# Mutating a minibinder against archaeal elongation factor 1-beta

The target is elongation factor 1-beta from Archaea, a nucleotide exchange factor in protein synthesis. The sequence used here may represent one domain of it.

Target sequence: MGRVLVTLKILPDGVESNLDELTEKLKNLDVGKFNSIEKEPIAFGLVALKPSYVVEDSGGVSDLLEEKAREIAGVKAAEVVDATLV

Starting binder, a helical protein of 94 residues: SSYRSESEYALAEIGQRLYRAAREGDDEEFAEAIREMKERLAEVARDGGVSKAFLERMIAYLEDVVENGKFSDPDNRAELEELLRLVRALRDKV

This is the structural model for those sequences.
Amino acid sequence: MGRVLVTLKILPDGVESNLDELTEKLKNLDVGKFNSIEKEPIAFGLVALKPSYVVEDSGGVSDLLEEKAREIAGVKAAEVVDATLV
Amino acid sequence: SSYRSESEYALAEIGQRLYRAAREGDDEEFAEAIREMKERLAEVARDGGVSKAFLERMIAYLEDVVENGKFSDPDNRAELEELLRLVRALRDKV
Repeated sequence: MGRVLVTLKILPDGVESNLDELTEKLKNLDVGKFNSIEKEPIAFGLVALKPSYVVEDSGGVSDLLEEKAREIAGVKAAEVVDATLV
Repeated sequence: SSYRSESEYALAEIGQRLYRAAREGDDEEFAEAIREMKERLAEVARDGGVSKAFLERMIAYLEDVVENGKFSDPDNRAELEELLRLVRALRDKV
């Protein structure tokens, strides 16, 4: 049974002080094991967060990860942007 | 408000495409990104959804693209300068 490194793109709905709290909530999701998180500047002062998680290669796990991320206060949008076997 | 943040993120993603196309000298993608940004700005001008501060950051970003971009097609530089004039006009009305 292989494992997958899944990376999300998170669009925050708040100011920079909320980013630290949001980052901690993203590190503590109940899906897989948190790997890393990066801040990605977009343009015009807006930023995306890109957390990654190691999960089992099973159906629906990426959808569950997106759903759990979207439930966090301060998340405007969440989607999987990469999935790589590890 | 949440409506405002959707318009701002949409414009920012087009801006990122514009910046990348200008750095890579991708004239076709640059022209497409300009077209899309003009369309989205027309919607914002009618409906609102961005702040004056956001538009000021947008102006600064686009000025950097003018200065540092690779423009094999001179029409693309002219289109970007026209876009800047449109954004400045919108900033002054908000």

The site on the target comprises the strand residues L11, P12, I42, A43, L46 and K76, together with the loop residues D13 to E16, F44 and G45.

All structures and effects on binding described here are computed, not measured. Each mutant is made from and compared with the template, meaning the best design so far.

## F54Y

Binder F54, in helix 3, rests against target F44 and L46. What does adding a hydroxyl to its ring do?

Prediction: The mutation is tolerated, with no clear gain, and the template stays. Tyrosine touches the same residues, which suggests that the hydroxyl has room but adds little.

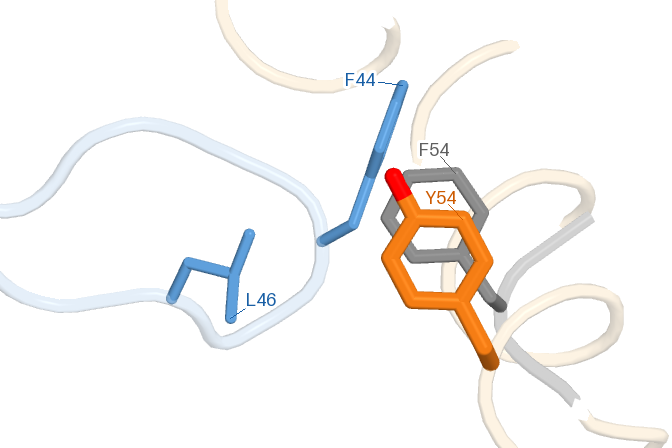
F54Y is shown with the old side chain in gray, the new one in orange, and target F44 and L46 in blue. The close-ups each come from a single predicted structure, whose polar contacts are dashed; only those that persist from model to model count as bonds in the text.

## E6I/Y9R

In helix 1, binder E6 forms a salt bridge with target K76. Binder Y9 lies against target L11, I42 and L46 and hydrogen-bonds to the P12 backbone. How does the design fare with isoleucine and arginine here?

Prediction: The calculation strongly disfavors the pair, and neither is kept. The mutant cannot be placed reliably on the target. Putting a charge on a hydrophobic patch is a plausible cause, though the two mutations are not separated.

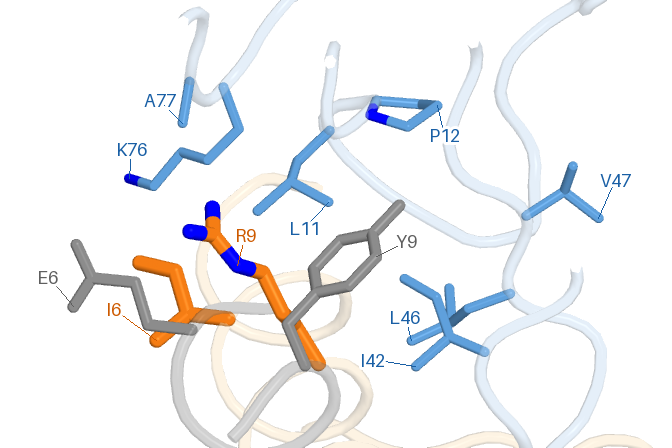
E6I/Y9R is shown with target L11, P12, I42, L46 and K76.

## F54I

Binder F54 meets target F44 and L46 with an aromatic ring. What happens with a branched aliphatic side chain?

Prediction: The score is about level, so F54 remains. Isoleucine reaches both target residues, although binder M37 loses touch with target F44. Taken with F54Y, this suggests that several hydrophobic shapes can serve here.

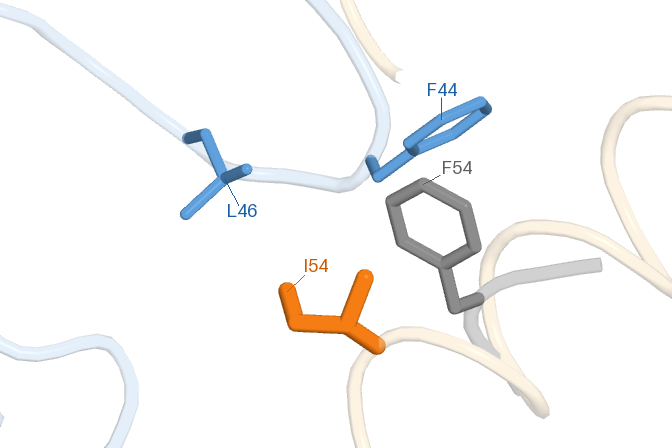
F54I appears beside target F44 and L46.

## E6R

Binder E6 pairs with the positive charge of target K76. What follows from reversing the binder's charge at this position?

Prediction: The modelled interaction is essentially unchanged, and the template keeps E6. Arginine only grazes target K76 and A77, while binder R4 gains contact with target L46. The salt bridge seems dispensable in this template, or the new contact offsets its loss.

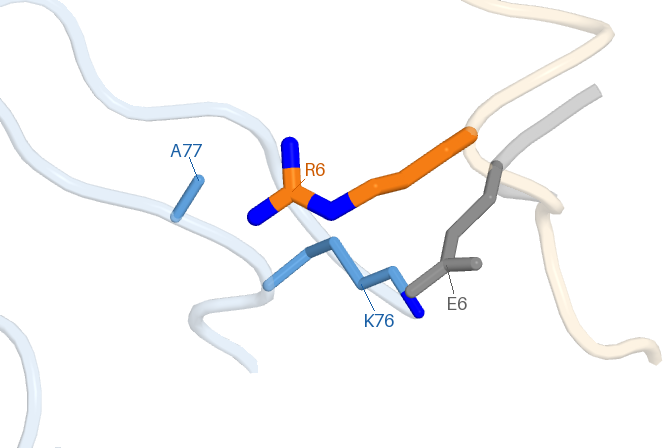
E6R is drawn with target K76 and A77.

## R57N

Binder R57, in helix 3, leans on target F44 and hydrogen-bonds to its backbone. How does a shorter, neutral amide compare?

Prediction: The modelled interface improves, and R57N enters the template. Asparagine preserves those interactions and also touches target G45. Elsewhere, binder S5 and Q16 gain hydrogen bonds to the backbones of target D13 and I42, respectively. Binder Y9 reaches target K76, while binder A12 leaves target F44. The shorter side chain may let the helices settle more snugly around the loop.

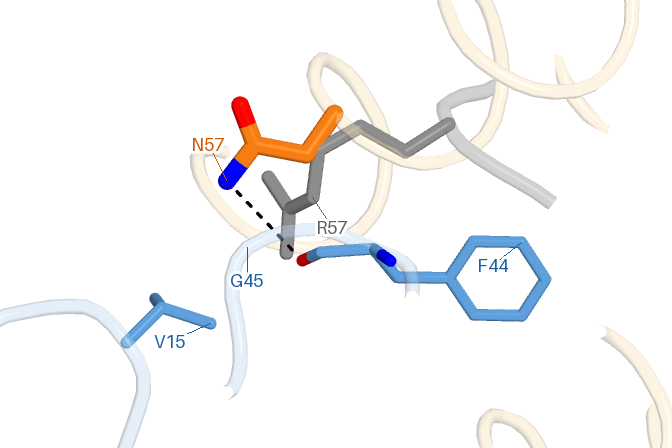
R57N is shown with target V15, F44 and G45.

## S51T

Binder S51 sits in a loop, just brushing target V15. Does an extra methyl group matter?

Prediction: The calculation has no real preference, so the template stays. Threonine makes equally faint contact with target V15, and binder A53 loses its contact with target E16. The methyl apparently finds little to engage.

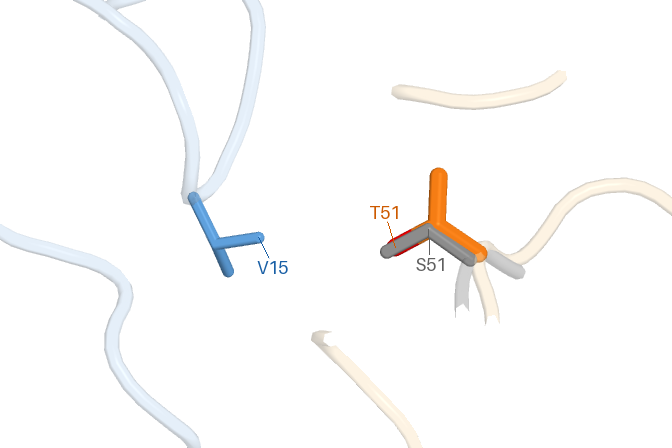
S51T appears next to target V15.

## S51T/A53L

Binder S51 skims target V15, and nearby binder A53, in helix 3, touches target E16. What happens when the threonine comes with a leucine at position 53?

Prediction: This mutant is superior by the score, and both mutations are carried forward. Leucine covers target V15 as well as E16, while the threonine's contact stays marginal. Since S51T alone is neutral, leucine's larger nonpolar surface probably supplies the gain, though it may depend on its partner.

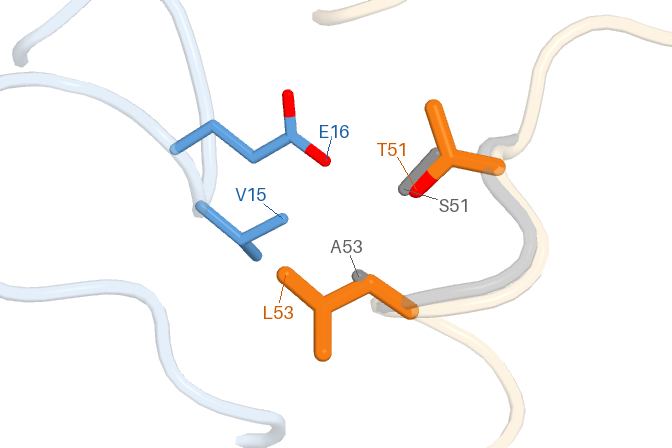
S51T/A53L is drawn with target V15 and E16.

## Y61S

Binder Y61, in helix 3, lies against target A43 and F44. What is the effect of keeping a hydroxyl but removing the ring?

Prediction: The modelled interface deteriorates sharply, and Y61 stays. No dependable bound arrangement emerges. Serine is probably too small to replace the ring's cover over this hydrophobic part of the target.

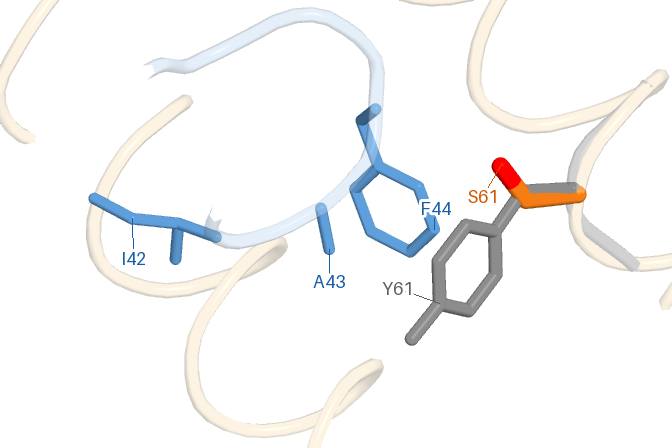
The Y61S mutant is laid onto the template's pose, with target I42, A43 and F44.

## E8Q

Binder E8, in helix 1, makes only glancing contact with target G14, V15 and L46. What comes of exchanging its carboxylate for an amide?

Prediction: The modelled interaction gets much stronger, and E8Q joins the template. Glutamine nestles against target V15 and hydrogen-bonds to that residue's backbone and to target E16. Binder T51 now also bonds to target E16, and binder E6 regains its salt bridge with target K76. Some packing is lost, including binder Y9 on target I42 and binder F54 on target L46. The likely explanation is that the amide can donate hydrogen bonds, as a carboxylate cannot, and removes a negative charge beside an acidic loop.

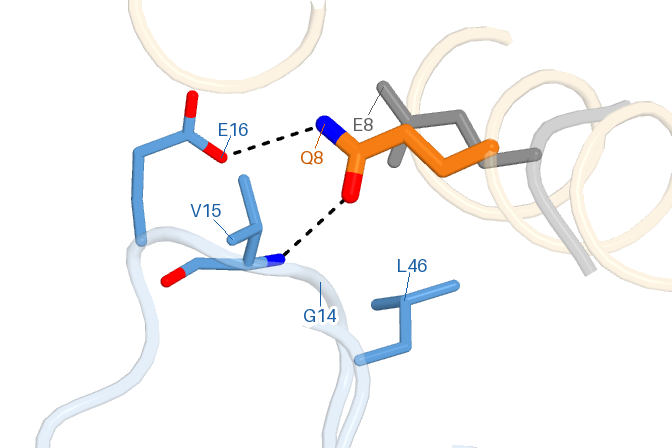
E8Q is shown with target G14, V15, E16 and L46.

## A12T/N57Y

Binder A12 sits against target A43, and binder N57 against target F44 and G45. How do larger side chains fare at both positions?

Prediction: Together they are predicted to be highly damaging and are dropped. The binder's placement becomes uncertain. Added bulk may crowd the target loop, but either mutation could be responsible.

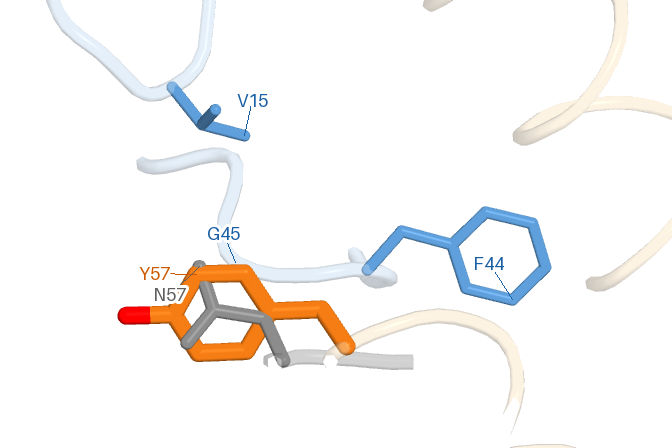
N57Y is drawn with target V15, F44 and G45.

## Y9F/Q16N

Binder Y9 touches target L11, L46 and K76 and hydrogen-bonds to the P12 backbone, while binder Q16 rests on target I42. What if the first loses its hydroxyl and the second a methylene?

Prediction: The mutant is far inferior by the score, leaving the template as it is. Phenylalanine still packs broadly but lacks the backbone bond, and asparagine scarcely reaches target I42 and A43. The binder also loses its salt bridge to target K76 and the bond from its Q8 to target E16. Either trimming could unsettle helix 1.

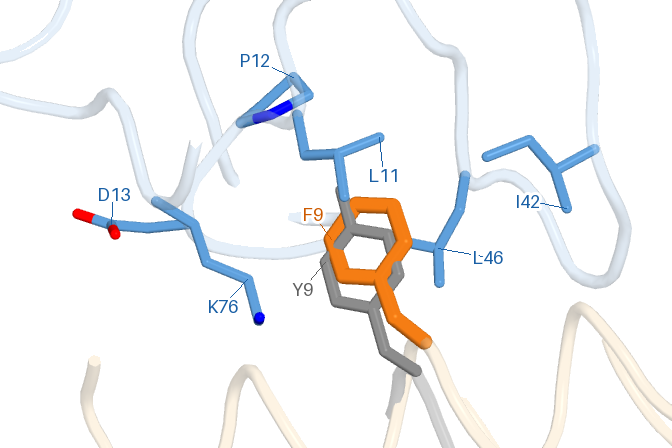
Y9F appears with target L11, P12, D13, I42, L46 and K76.

## E24A

Binder E24, in helix 1, has no lasting contact with the target. What does alanine do here?

Prediction: The modelled interaction holds steady, and the mutation is not adopted. Alanine likewise has no stable target partner, which probably explains the indifference.

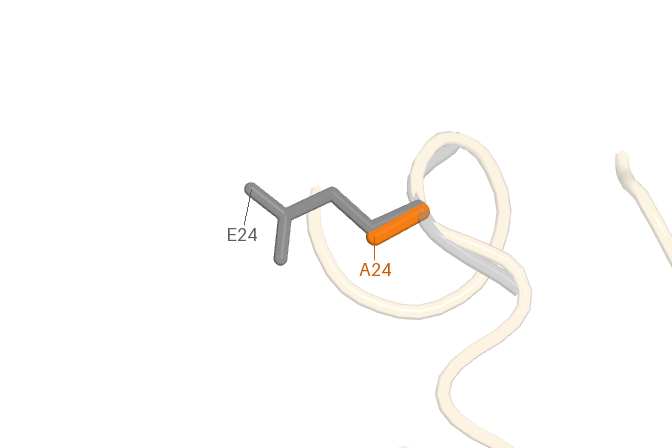
E24A is shown with no target residue near enough to draw.

## E6Y/Q8L

Binder E6 pairs with target K76, and binder Q8 hydrogen-bonds to target V15 and E16. How does the site respond to more hydrophobic replacements?

Prediction: The modelled interaction gets much weaker, so neither is kept. Tyrosine lies against target K76 and A77 and bonds to the K76 backbone, but leucine merely grazes target L46. Binder S5 also loses its bond to target D13. Losing the polar hold on this loop is a likely cause, although Q8L is not tested alone.

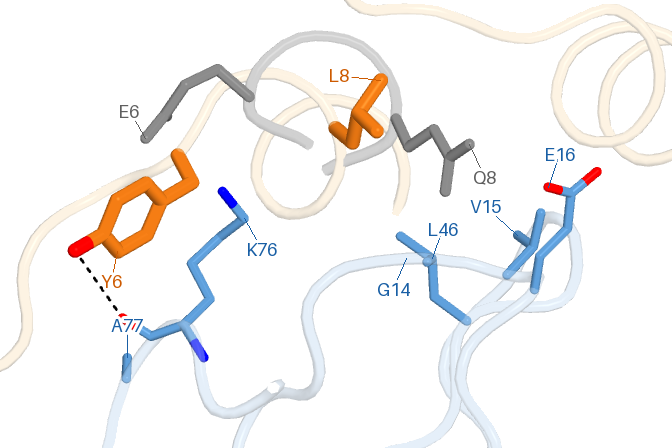
E6Y/Q8L is drawn with target G14, V15, E16, L46, K76 and A77.

## L11K

The binder's own L11, in helix 1, contacts target F44. What happens when lysine takes its place?

Prediction: Lysine is heavily disfavored by the calculation, and leucine stays. The model finds no convincing way to dock the mutant. A charged group is presumably costly among the nonpolar side chains surrounding target F44.

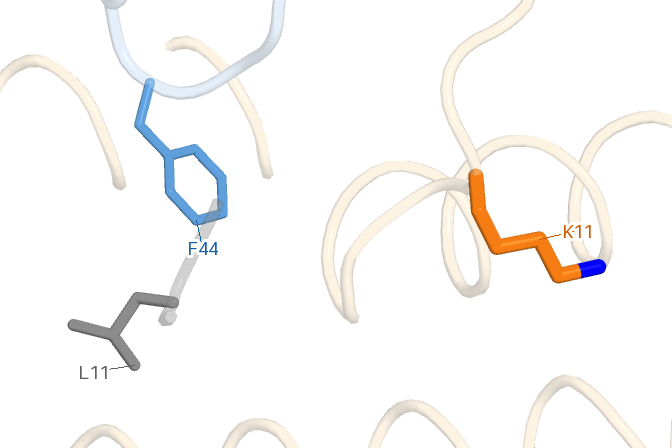
The L11K mutant is superimposed on the template's pose beside target F44.

## L11A/A12M

Binder L11 and A12 touch target F44 and A43, respectively. What results from shifting bulk from the first position to the second?

Prediction: Severe damage is predicted, and the pair is set aside. The mutant has no reliable placement from which to read contacts. Alanine might leave a gap, methionine might clash, or both.

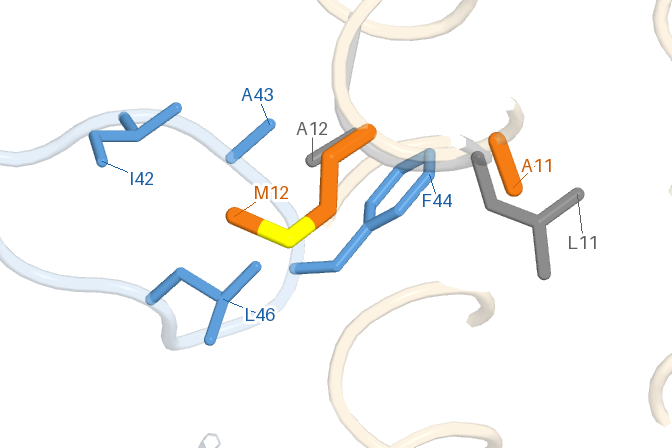
L11A/A12M is laid onto the template's pose, with target I42, A43, F44 and L46.

## E6D

Binder E6 makes a salt bridge with target K76. How does the same charge perform on a shorter side chain?

Prediction: The modelled interface deteriorates, and E6 is retained. Aspartate keeps the salt bridge, but binder S5 loses its bond to target D13. Binder Q8 trades its bonds to target V15 and E16 for one to the D13 backbone. The shorter reach may shift helix 1 along this loop.

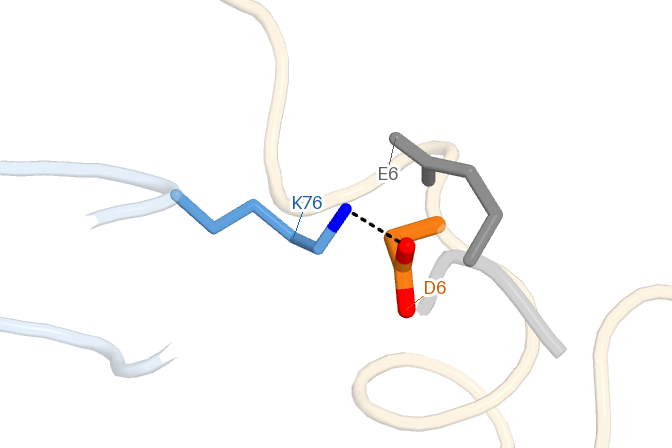
E6D appears beside target K76.

## A31R

Binder A31, in helix 2, makes no persistent target contact. Does a long, positive side chain change anything?

Prediction: Arginine is tolerated without benefit, and the template stays. It finds no steady partner on the target either, consistent with a position outside the interface.

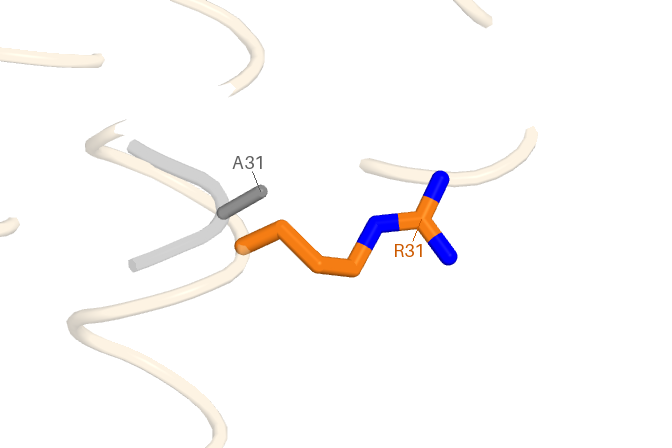
A31R is shown without target residues, as none is close enough to draw.

## E6V

Binder E6 offers target K76 a negative charge. What happens with a small, nonpolar valine instead?

Prediction: The mutant is inferior by the score and is not kept. Valine touches target K76 without a salt bridge, and the hydrogen bonds of binder S5 and Q8 change just as in E6D. That shared disturbance may matter more than charge, which would fit the tolerance of E6R before Q8 is present.

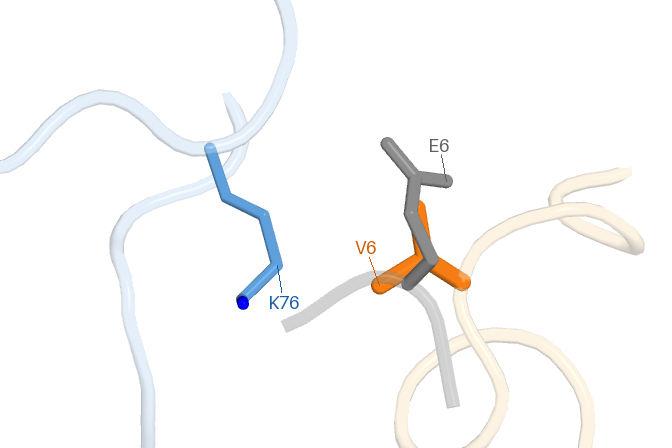
E6V is shown with target K76, the template being laid onto the mutant's pose.

## Q16K

Binder Q16, in helix 1, lies against target I42. How does lysine compare with this neutral amide?

Prediction: The modelled interaction gets weaker, so Q16 remains. Lysine still touches target I42, and binder Y9 gains contact with it too. These contacts do not explain the decline.

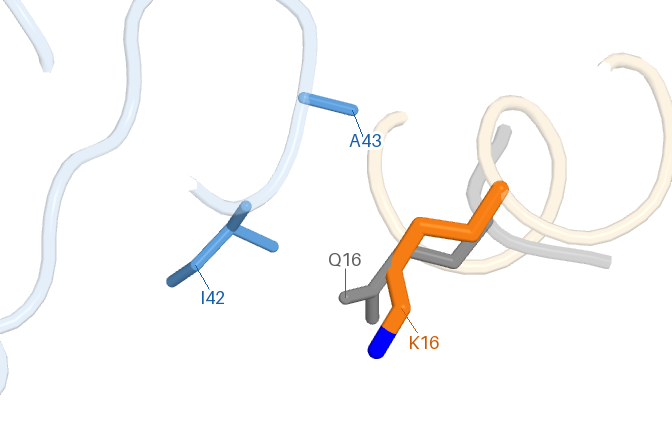
Q16K is drawn with target I42 and A43.

## The final design: E8Q/S51T/A53L/R57N

The best design overall is strongly favored over the start by the calculation, and its interface is predicted with confidence.

Final sequence: SSYRSESQYALAEIGQRLYRAAREGDDEEFAEAIREMKERLAEVARDGGVTKLFLENMIAYLEDVVENGKFSDPDNRAELEELLRLVRALRDKV

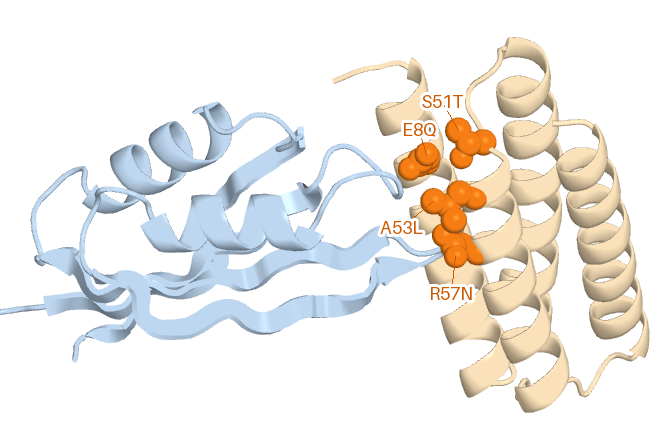
The whole final complex shows the target in pale blue and the binder in pale orange, with the side chains of E8Q/S51T/A53L/R57N as orange spheres.

## What this target wants from a binder

The predictions favor a hydrophobic cradle for target F44, built from binder L11, M37, F54, M58 and Y61. Position 54 accepts tyrosine or isoleucine in the starting design, whereas lysine at 11 and serine at 61 are strongly disfavored. At the cradle's edge, asparagine is preferred to arginine at 57, and the best design keeps a small alanine at 12.

Along the target's acidic D13 to E16 loop, the predictions favor neutral hydrogen-bonding groups, above all binder Q8, accompanied by S5 and T51. Binder L53 adds nonpolar cover for target V15. Helix 1 fares best with E6 facing target K76, Y9 bonding to the backbone of target P12, and Q16 against target I42.

On the binder, the modelled results argue against a negative charge at 8, aspartate or valine at 6, and lysine at 16. Replacing Y9 or enlarging A12 also looks risky, though that evidence comes only from paired mutations. The changes at 24 and 31, away from the target, bring no predicted gain.